# Side chain choices for a minibinder against a RelE/ParE family toxin

A proline in a short strand near the N terminus was the landmark of this binding site, lying between the first residues of the chain and a helical surface. The target was a bacterial type II toxin-antitoxin system toxin of the RelE/ParE family, possibly one domain of the full protein. All structures and binding effects described here were computed, and none were measured.

Target sequence: MLNPNLSKQSAKFLRRLSKGQPKHAKQIAMKLVELVSNPRPHDCAELKGYDYLRVDVGEYRIIYTFDDTTLFVDLIGKRNDDEIYEYSNGSRNAKFLTVV

Starting binder sequence: NVVEFKKILAEILAKDFDNEPTKEVAKNLLKAAKEAEEFRRKGRGGEERKLAEKLQKAFEAMVKQIKEERKEQ

In silico complex, binder last:
């Protein structure tokens, strides 16, 4: 069983979501618990060009990796969010650091 | 911080559960996480280690309970 290590962004996203969309936050938390026990579920996929994995939970996506002891959750967001697109496509765009 | 992240998960999972065994396990995890946070700043070998072990066991119990519920559904 792995220990979850949420990135600062992932923890912040979950805290905000738990206040505004508690059922969605619960679904994501339940998926994270599954990943702790089985980091390669049938619904996971590799991100192209990266050594990261993804799973989708409704309209949300979890981007993660793991080792023998730890589940590293790097990003959690809506599938259409620009941060998720940058990560999923291996591209980076600093414009969202100044506007969003 | 591993303690803070287990606390966040426990808070989310304790909300809006209809299943009393899962809700009780999530509440126990939240209690253990809060205890570990209170002693973290003043850590001594034995006390901090005992609280960390308690937190880990509570987290493992929550994982097992959720896994069993998914099999029944």
């Amino acid at each position: 069983m792995l220990n979850p290590n949420l990135s600062k962004q992932s923890a912040k996203f979950l805290r905000r979501l738990s206040k505004g969309q508690p059922k969605h936050a619960k679904q994501i938390a339940m998926k994270l618990v599954e990943l702790v026990s089985n980091p390669r579920p049938h619904d996971c996929a590799e991100l192209k060009g990266y050594d990261y994995l993804r799973v989708d939970v409704g309209e949300y996506r979890i981007i993660y990796t793991f080792d023998d002891t730890t589940l590293f959750v790097d990003l959690i967001g809506k599938r259409n969010d620009d941060e998720i697109y940058e990560y999923s496509n291996g591209s980076r765009n600093a414009k969202f650091l100044t506007v969003v | 911080n591993v303690v803070e992240f287990k606390k966040i998960l426990a808070e989310i999972l304790a909300k809006d559960f209809d299943n009393e065994p899962t809700k009780e396990v999530a509440k126990n995890l939240l209690k253990a996480a809060k205890e570990a946070e209170e002693f973290r700043r003043k850590g001594r070998g034995g006390e901090e280690r005992k609280l960390a072990e308690k937190l880990q066991k509570a987290f493992e119990a929550m994982v097992k309970q959720i896994k069993e519920e998914r099999k029944e559904q």

The 73-residue binder used its first and third helices. On helix 1, F5, I8, L9, I12 and L13 covered a largely nonpolar target surface including that proline, P4, along with L6, A11, L14, A25 and A29. On helix 3, F59, V63 and I66 together covered target M1, P4, V33 and V36. Each design below was made from the current lead, initially this starting binder, and compared with it. Replacements always refer to the binder.

## 1. F17L

F17L was predicted to be neutral. Binder F17, in the loop after helix 1, had rested against target K26, whereas the smaller leucine kept no consistent contact. Elsewhere, the binder gained hydrogen bonds to target N5 and S37, and its R70 settled against target M30. Those gains may have offset the loss, or the ring may have contributed little. F17 was retained.

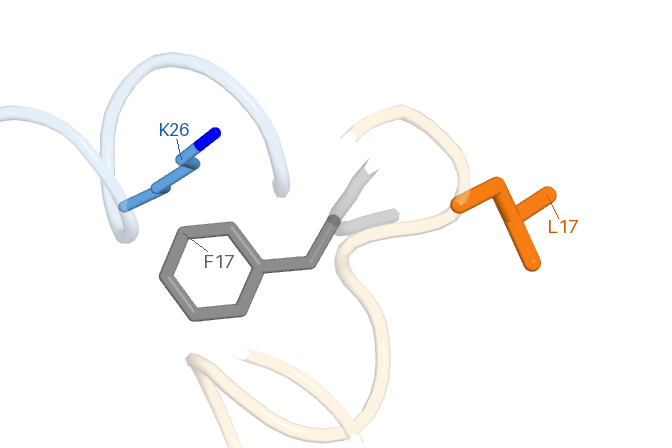
F17L beside target K26, with the old side chain in gray, the new one in orange and target residues in blue. Throughout, dashed lines are the polar contacts of just the one model drawn; the text goes by what most predictions agree on, which may be fewer bonds.

## 2. L9Y and I66M

Together, L9Y and I66M were predicted to be deleterious. Binder L9 had sat against target P4 and A29, and I66 against target V33. The variant could not be placed reliably on the target, so its contacts were unknown. A large, polar-tipped tyrosine may have crowded the space that leucine filled, but the flexible methionine could also have been responsible. Neither was kept.

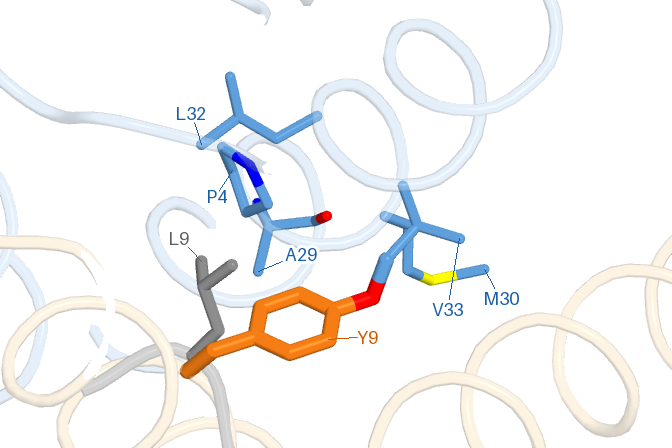
L9Y among target P4, A29, M30, L32 and V33.

## 3. E60A

On helix 3, E60A was predicted to be neutral. The glutamate had leaned on target M1, which alanine only grazed. Binder D16 picked up contact with target K26, while I12 lost touch with target S18. Since most of the side chain could go without a clear penalty, its packing on M1 was probably minor. The current lead stayed unchanged.

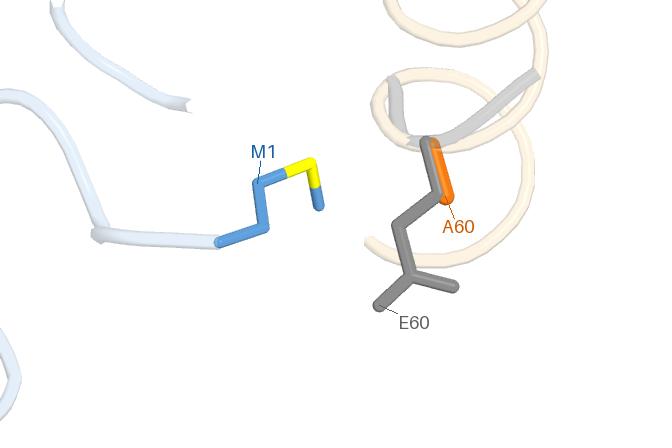
E60A next to target M1.

## 4. E4Y and V63W

The combination of E4Y and V63W was predicted to be deleterious. Binder E4 had formed a salt bridge with target R15, and V63 had nestled against target M1 and V33. No trustworthy bound structure emerged. Tyrosine removed the negative charge and tryptophan added considerable bulk at a small packing position, so either could have contributed. Both were discarded.

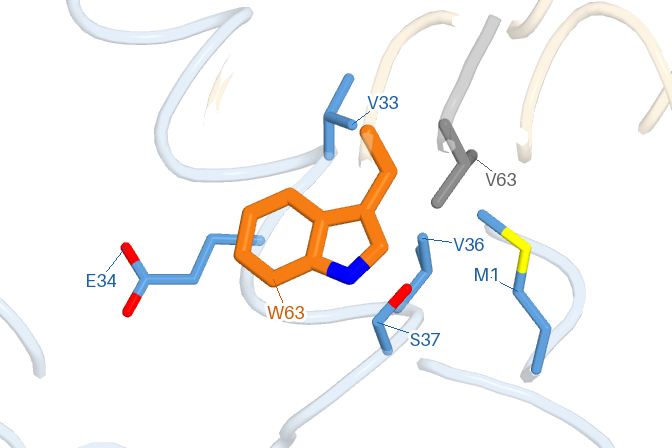
V63W with target M1, V33, E34, V36 and S37.

## 5. K6Y and F59Y

Introducing K6Y and F59Y was predicted to be neutral. At binder position 6, a hydrogen bond to target N3 gave way to packing on target P4. At position 59, phenylalanine had covered target M1, P4 and V36; tyrosine covered M1, V33 and V36 and hydrogen bonded to the V33 backbone.

Binder F5 also reached target V36 and D16 reached target K26, while V63 lost target M1. The exchanges apparently balanced out, and the pair was not carried forward.

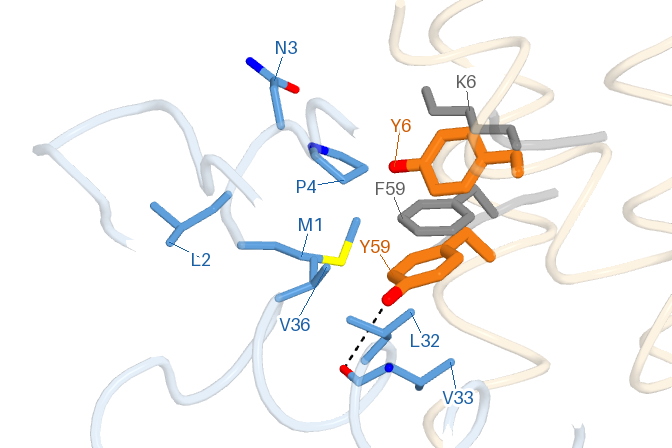
K6Y and F59Y around target M1, N3, P4, V33 and V36.

## 6. V2Q and F5Y

V2Q with F5Y was predicted to be beneficial. Binder V2 had hardly reached target N3, but the longer glutamine lay against it and hydrogen bonded to the backbone of target P4. Y5 kept the phenylalanine's packing on target N5 and L6, added P4, and hydrogen bonded to the L6 backbone. Binder V63 also gained target V36.

An exposed strand can offer unpaired backbone groups, which plausibly suited both new polar side chains, although their contributions were not separated. This design became the current lead.

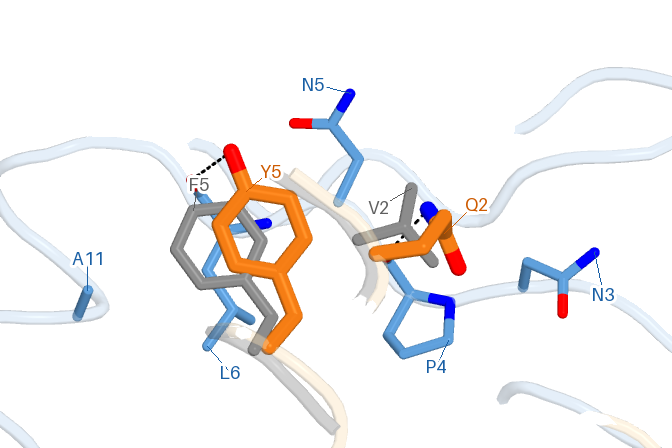
V2Q and F5Y along target N3, P4, N5 and L6.

## 7. Q2N and E60Y

A deleterious effect was predicted for Q2N with E60Y. Asparagine, one carbon shorter than glutamine, lost the packing on target N3 and the hydrogen bond to target P4, which it now only brushed. Y60 went beyond the glutamate's contact with target M1, packing on M1 and L2 and hydrogen bonding to the backbone of M1, L2 and N3.

However, binder Y5 lost its packing on target P4 and its bond to target L6, and I8 lost target L14. The new bonds seemingly could not make up for a poorer fit along helix 1. Q2 and E60 stayed.

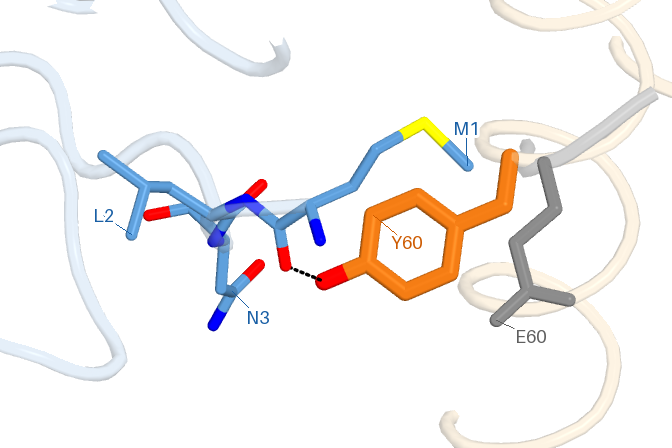
E60Y beside target M1, L2 and N3.

## 8. V63L and I66W

V63L and I66W were jointly predicted to be strongly deleterious. In the current lead, binder V63 touched target M1, V33 and V36, and I66 touched target M30 and V33. The enlarged pair gave no dependable binding pose. These positions lay about a helical turn apart and shared V33, so extra bulk may have held helix 3 away from the target. Both original residues were kept.

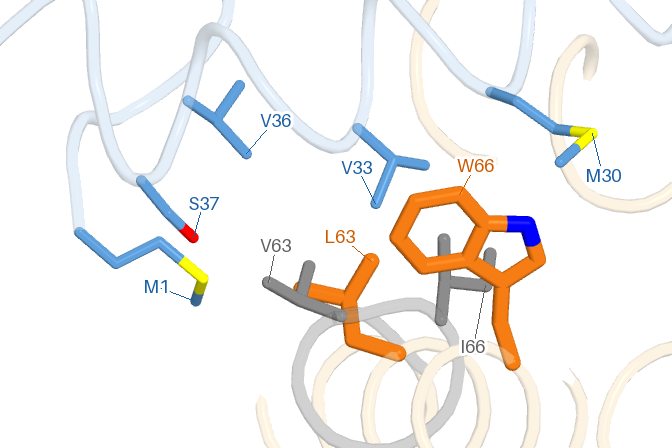
V63L and I66W facing target M1, M30, V33, V36 and S37.

## 9. M62Q

The single replacement M62Q was predicted to be deleterious. Methionine and glutamine both made only glancing contact with target V33, so direct contacts did not explain the result. Elsewhere, binder I8 lost target A11 and L14, and V63 lost target V36. Methionine may have supported the arrangement of the binder's helices in a way that polar glutamine could not. It was retained.

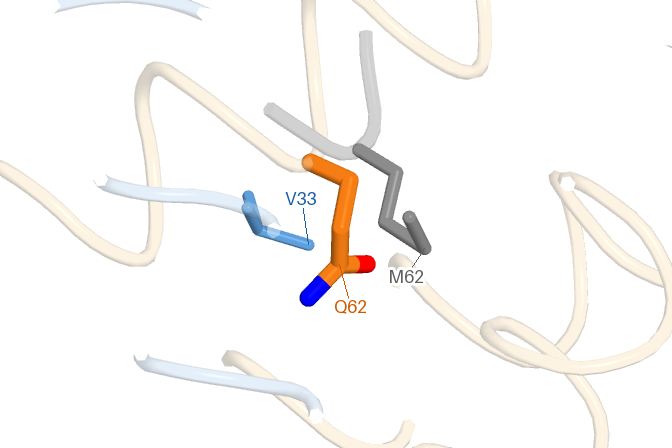
M62Q near target V33.

## 10. E4D

Shortening an acidic side chain with E4D was predicted to be neutral. Aspartate kept the charge but not the glutamate's salt bridge to target R15. Binder Y5 also lost its bond to the target L6 backbone, and L13 and I66 lost target M30. The contacts did not explain why these losses were tolerated, though exposed salt bridges often add little because water competes for both partners. E4 remained.

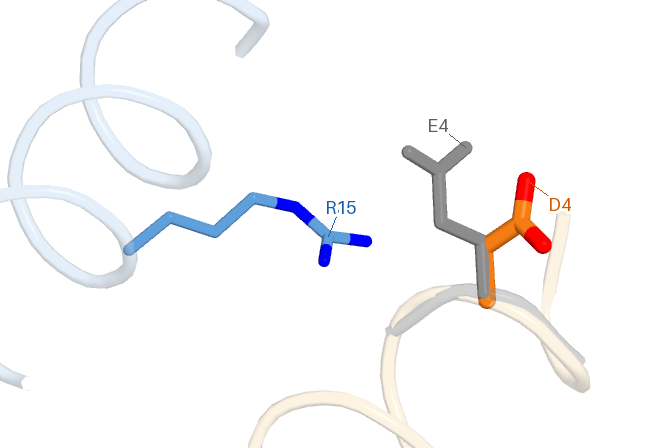
E4D opposite target R15.

## 11. L13K and F59L

For L13K with F59L, the predicted effect was strongly deleterious. Binder L13 had packed against target A29 and M30, and F59 against target M1, P4 and V36. The variant's position on the target was too uncertain to assign contacts. Lysine brought a charge to a nonpolar patch, while leucine removed a broad aromatic face; either could have undermined the fit. The pair was dropped.

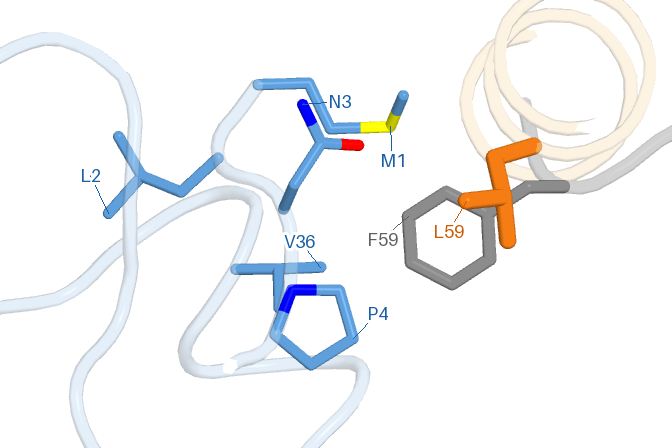
F59L with target M1, L2, N3, P4 and V36, the variant overlaid on the earlier design's pose.

## 12. L13F and F59Y

Pairing L13F with F59Y was predicted to be beneficial. Binder F13 kept the leucine's contacts with target A29 and M30 and extended to K26 and V33. Y59 retained target M1 and P4, exchanged V36 for N3, and hydrogen bonded to the backbone of target L2. Binder K67 gained target S37, while Q2 lost its packing on target N3 and F17 lost target K26.

Wider packing and the backbone bond were both plausible reasons. F59Y had also appeared in the neutral design 5, with a different partner and bond, so it could not be credited alone. Both replacements entered the current lead.

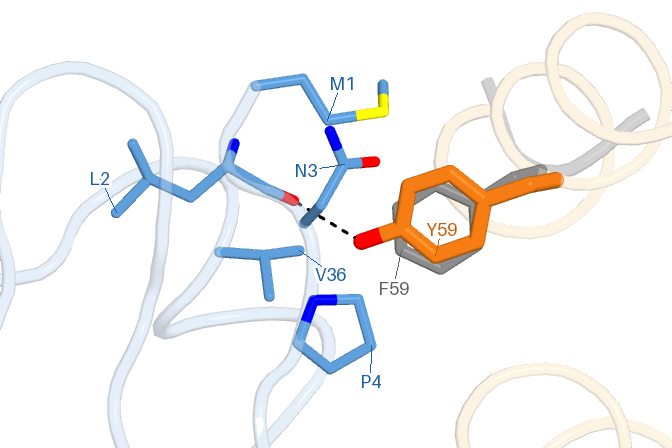
F59Y against target M1, L2, N3, P4 and V36.

## 13. E69W

Near the end of helix 3, E69W was predicted to be beneficial. The glutamate had made no lasting target contact, whereas tryptophan lay against target M30. An indole ring is a good partner for methionine, and this peripheral position presumably had room for one.

Binder F17 regained target K26, D16 lost a salt bridge to K26, and R70 no longer sat close to the similarly charged target K31. That relief may have helped too. W69 was carried forward.

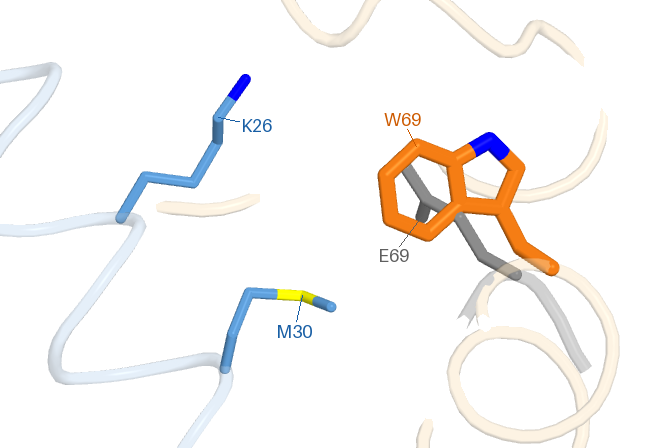
E69W near target K26 and M30.

## 14. N1S and Q56R

N1S plus Q56R was predicted to be strongly deleterious. Binder N1 had no regular target contact, and serine merely skimmed target N5 and L6. On helix 3, Q56 had hydrogen bonded to target N3, but arginine found no stable partner.

Binder Q2 and Y5 also lost their bonds to the target backbone, and Y5 exchanged packing on target N5 for L32. Disruption of this network probably outweighed a new bond from binder K67 to target S37, though which replacement caused it was unclear. Neither was adopted.

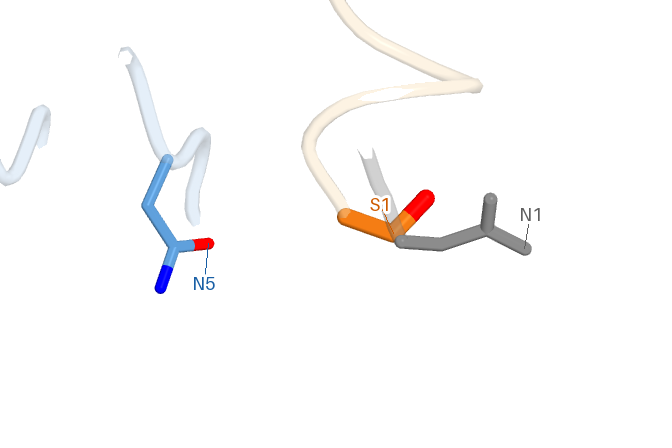
N1S beside target N5.

## 15. F13I and R70Q

The prediction for F13I with R70Q was beneficial. Isoleucine kept target A29 and M30 but gave up the ring's contacts with K26 and V33. Glutamine lost the arginine's packing and salt bridge with target E34, and only grazed target M30.

Meanwhile, binder L9 gained packing on target P4 and L32, and K15 on target P22. Helix 1 may therefore have seated better overall, even though both replaced residues touched less. This became the current lead.

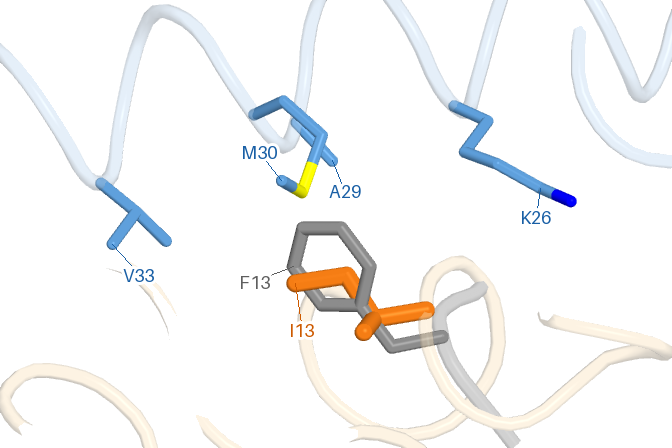
F13I facing target K26, A29, M30 and V33.

## 16. I13F

Restoring the ring with I13F was predicted to be strongly deleterious. Phenylalanine again added target K26 and V33 to the isoleucine's A29 and M30, and binder Q70 packed on M30. Yet binder L9 lost target P4 and L32, and K15 lost target P22, undoing the gains of design 15.

This isolated position 13: with Q70 present, isoleucine was clearly favored, probably because it let its neighbors fit. Phenylalanine had been part of an improvement in design 12, so the preference might depend on context, and R70Q was not shown to help by itself. I13 stayed.

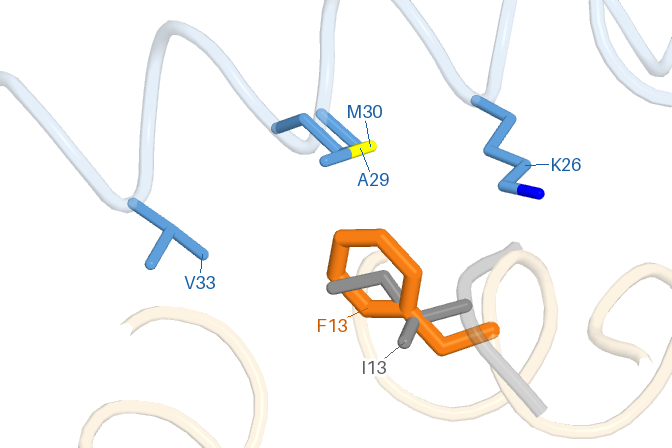
I13F against target K26, A29, M30 and V33.

## What the predictions favored for this target

The best binder was design 15, carrying V2Q, F5Y, L13I, F59Y, E69W and R70Q. It was predicted to bind far better than the starting binder, with a confidently modelled interface.

Final binder sequence: NQVEYKKILAEIIAKDFDNEPTKEVAKNLLKAAKEAEEFRRKGRGGEERKLAEKLQKAYEAMVKQIKEWQKEQ

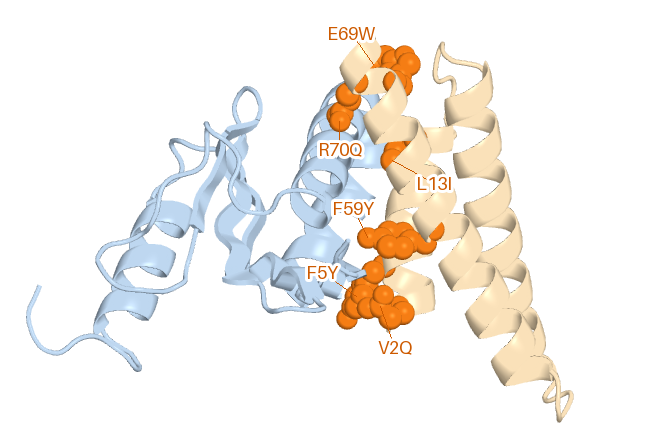
The final complex, with the target in pale blue, the binder in pale orange and side chains differing from the start as orange spheres.

Along the target's N-terminal residues, the predictions favored side chains that combined packing with hydrogen bonding. Binder Q2, Y5 and Y59 bonded to the backbone of target P4, L6 and L2, respectively, while K6 and Q56 bonded to target N3.

Against the target's helices, they favored moderately sized aliphatic residues: I8, L9, I12 and I13 on binder helix 1, and V63 and I66 on helix 3, with M62 probably in a supporting role. Tryptophan suited peripheral position 69, beside target M30. Binder positions 4, 17 and 60 tolerated the smaller residues tried there.

The predictions argued against glutamine at binder position 62 and phenylalanine at 13 alongside Q70. From paired replacements only, they also discouraged extra bulk at 9, 63 or 66, lysine at 13 with leucine at 59, and serine at 1 with arginine at 56. A side chain's added contacts were best judged alongside what its neighbors lost.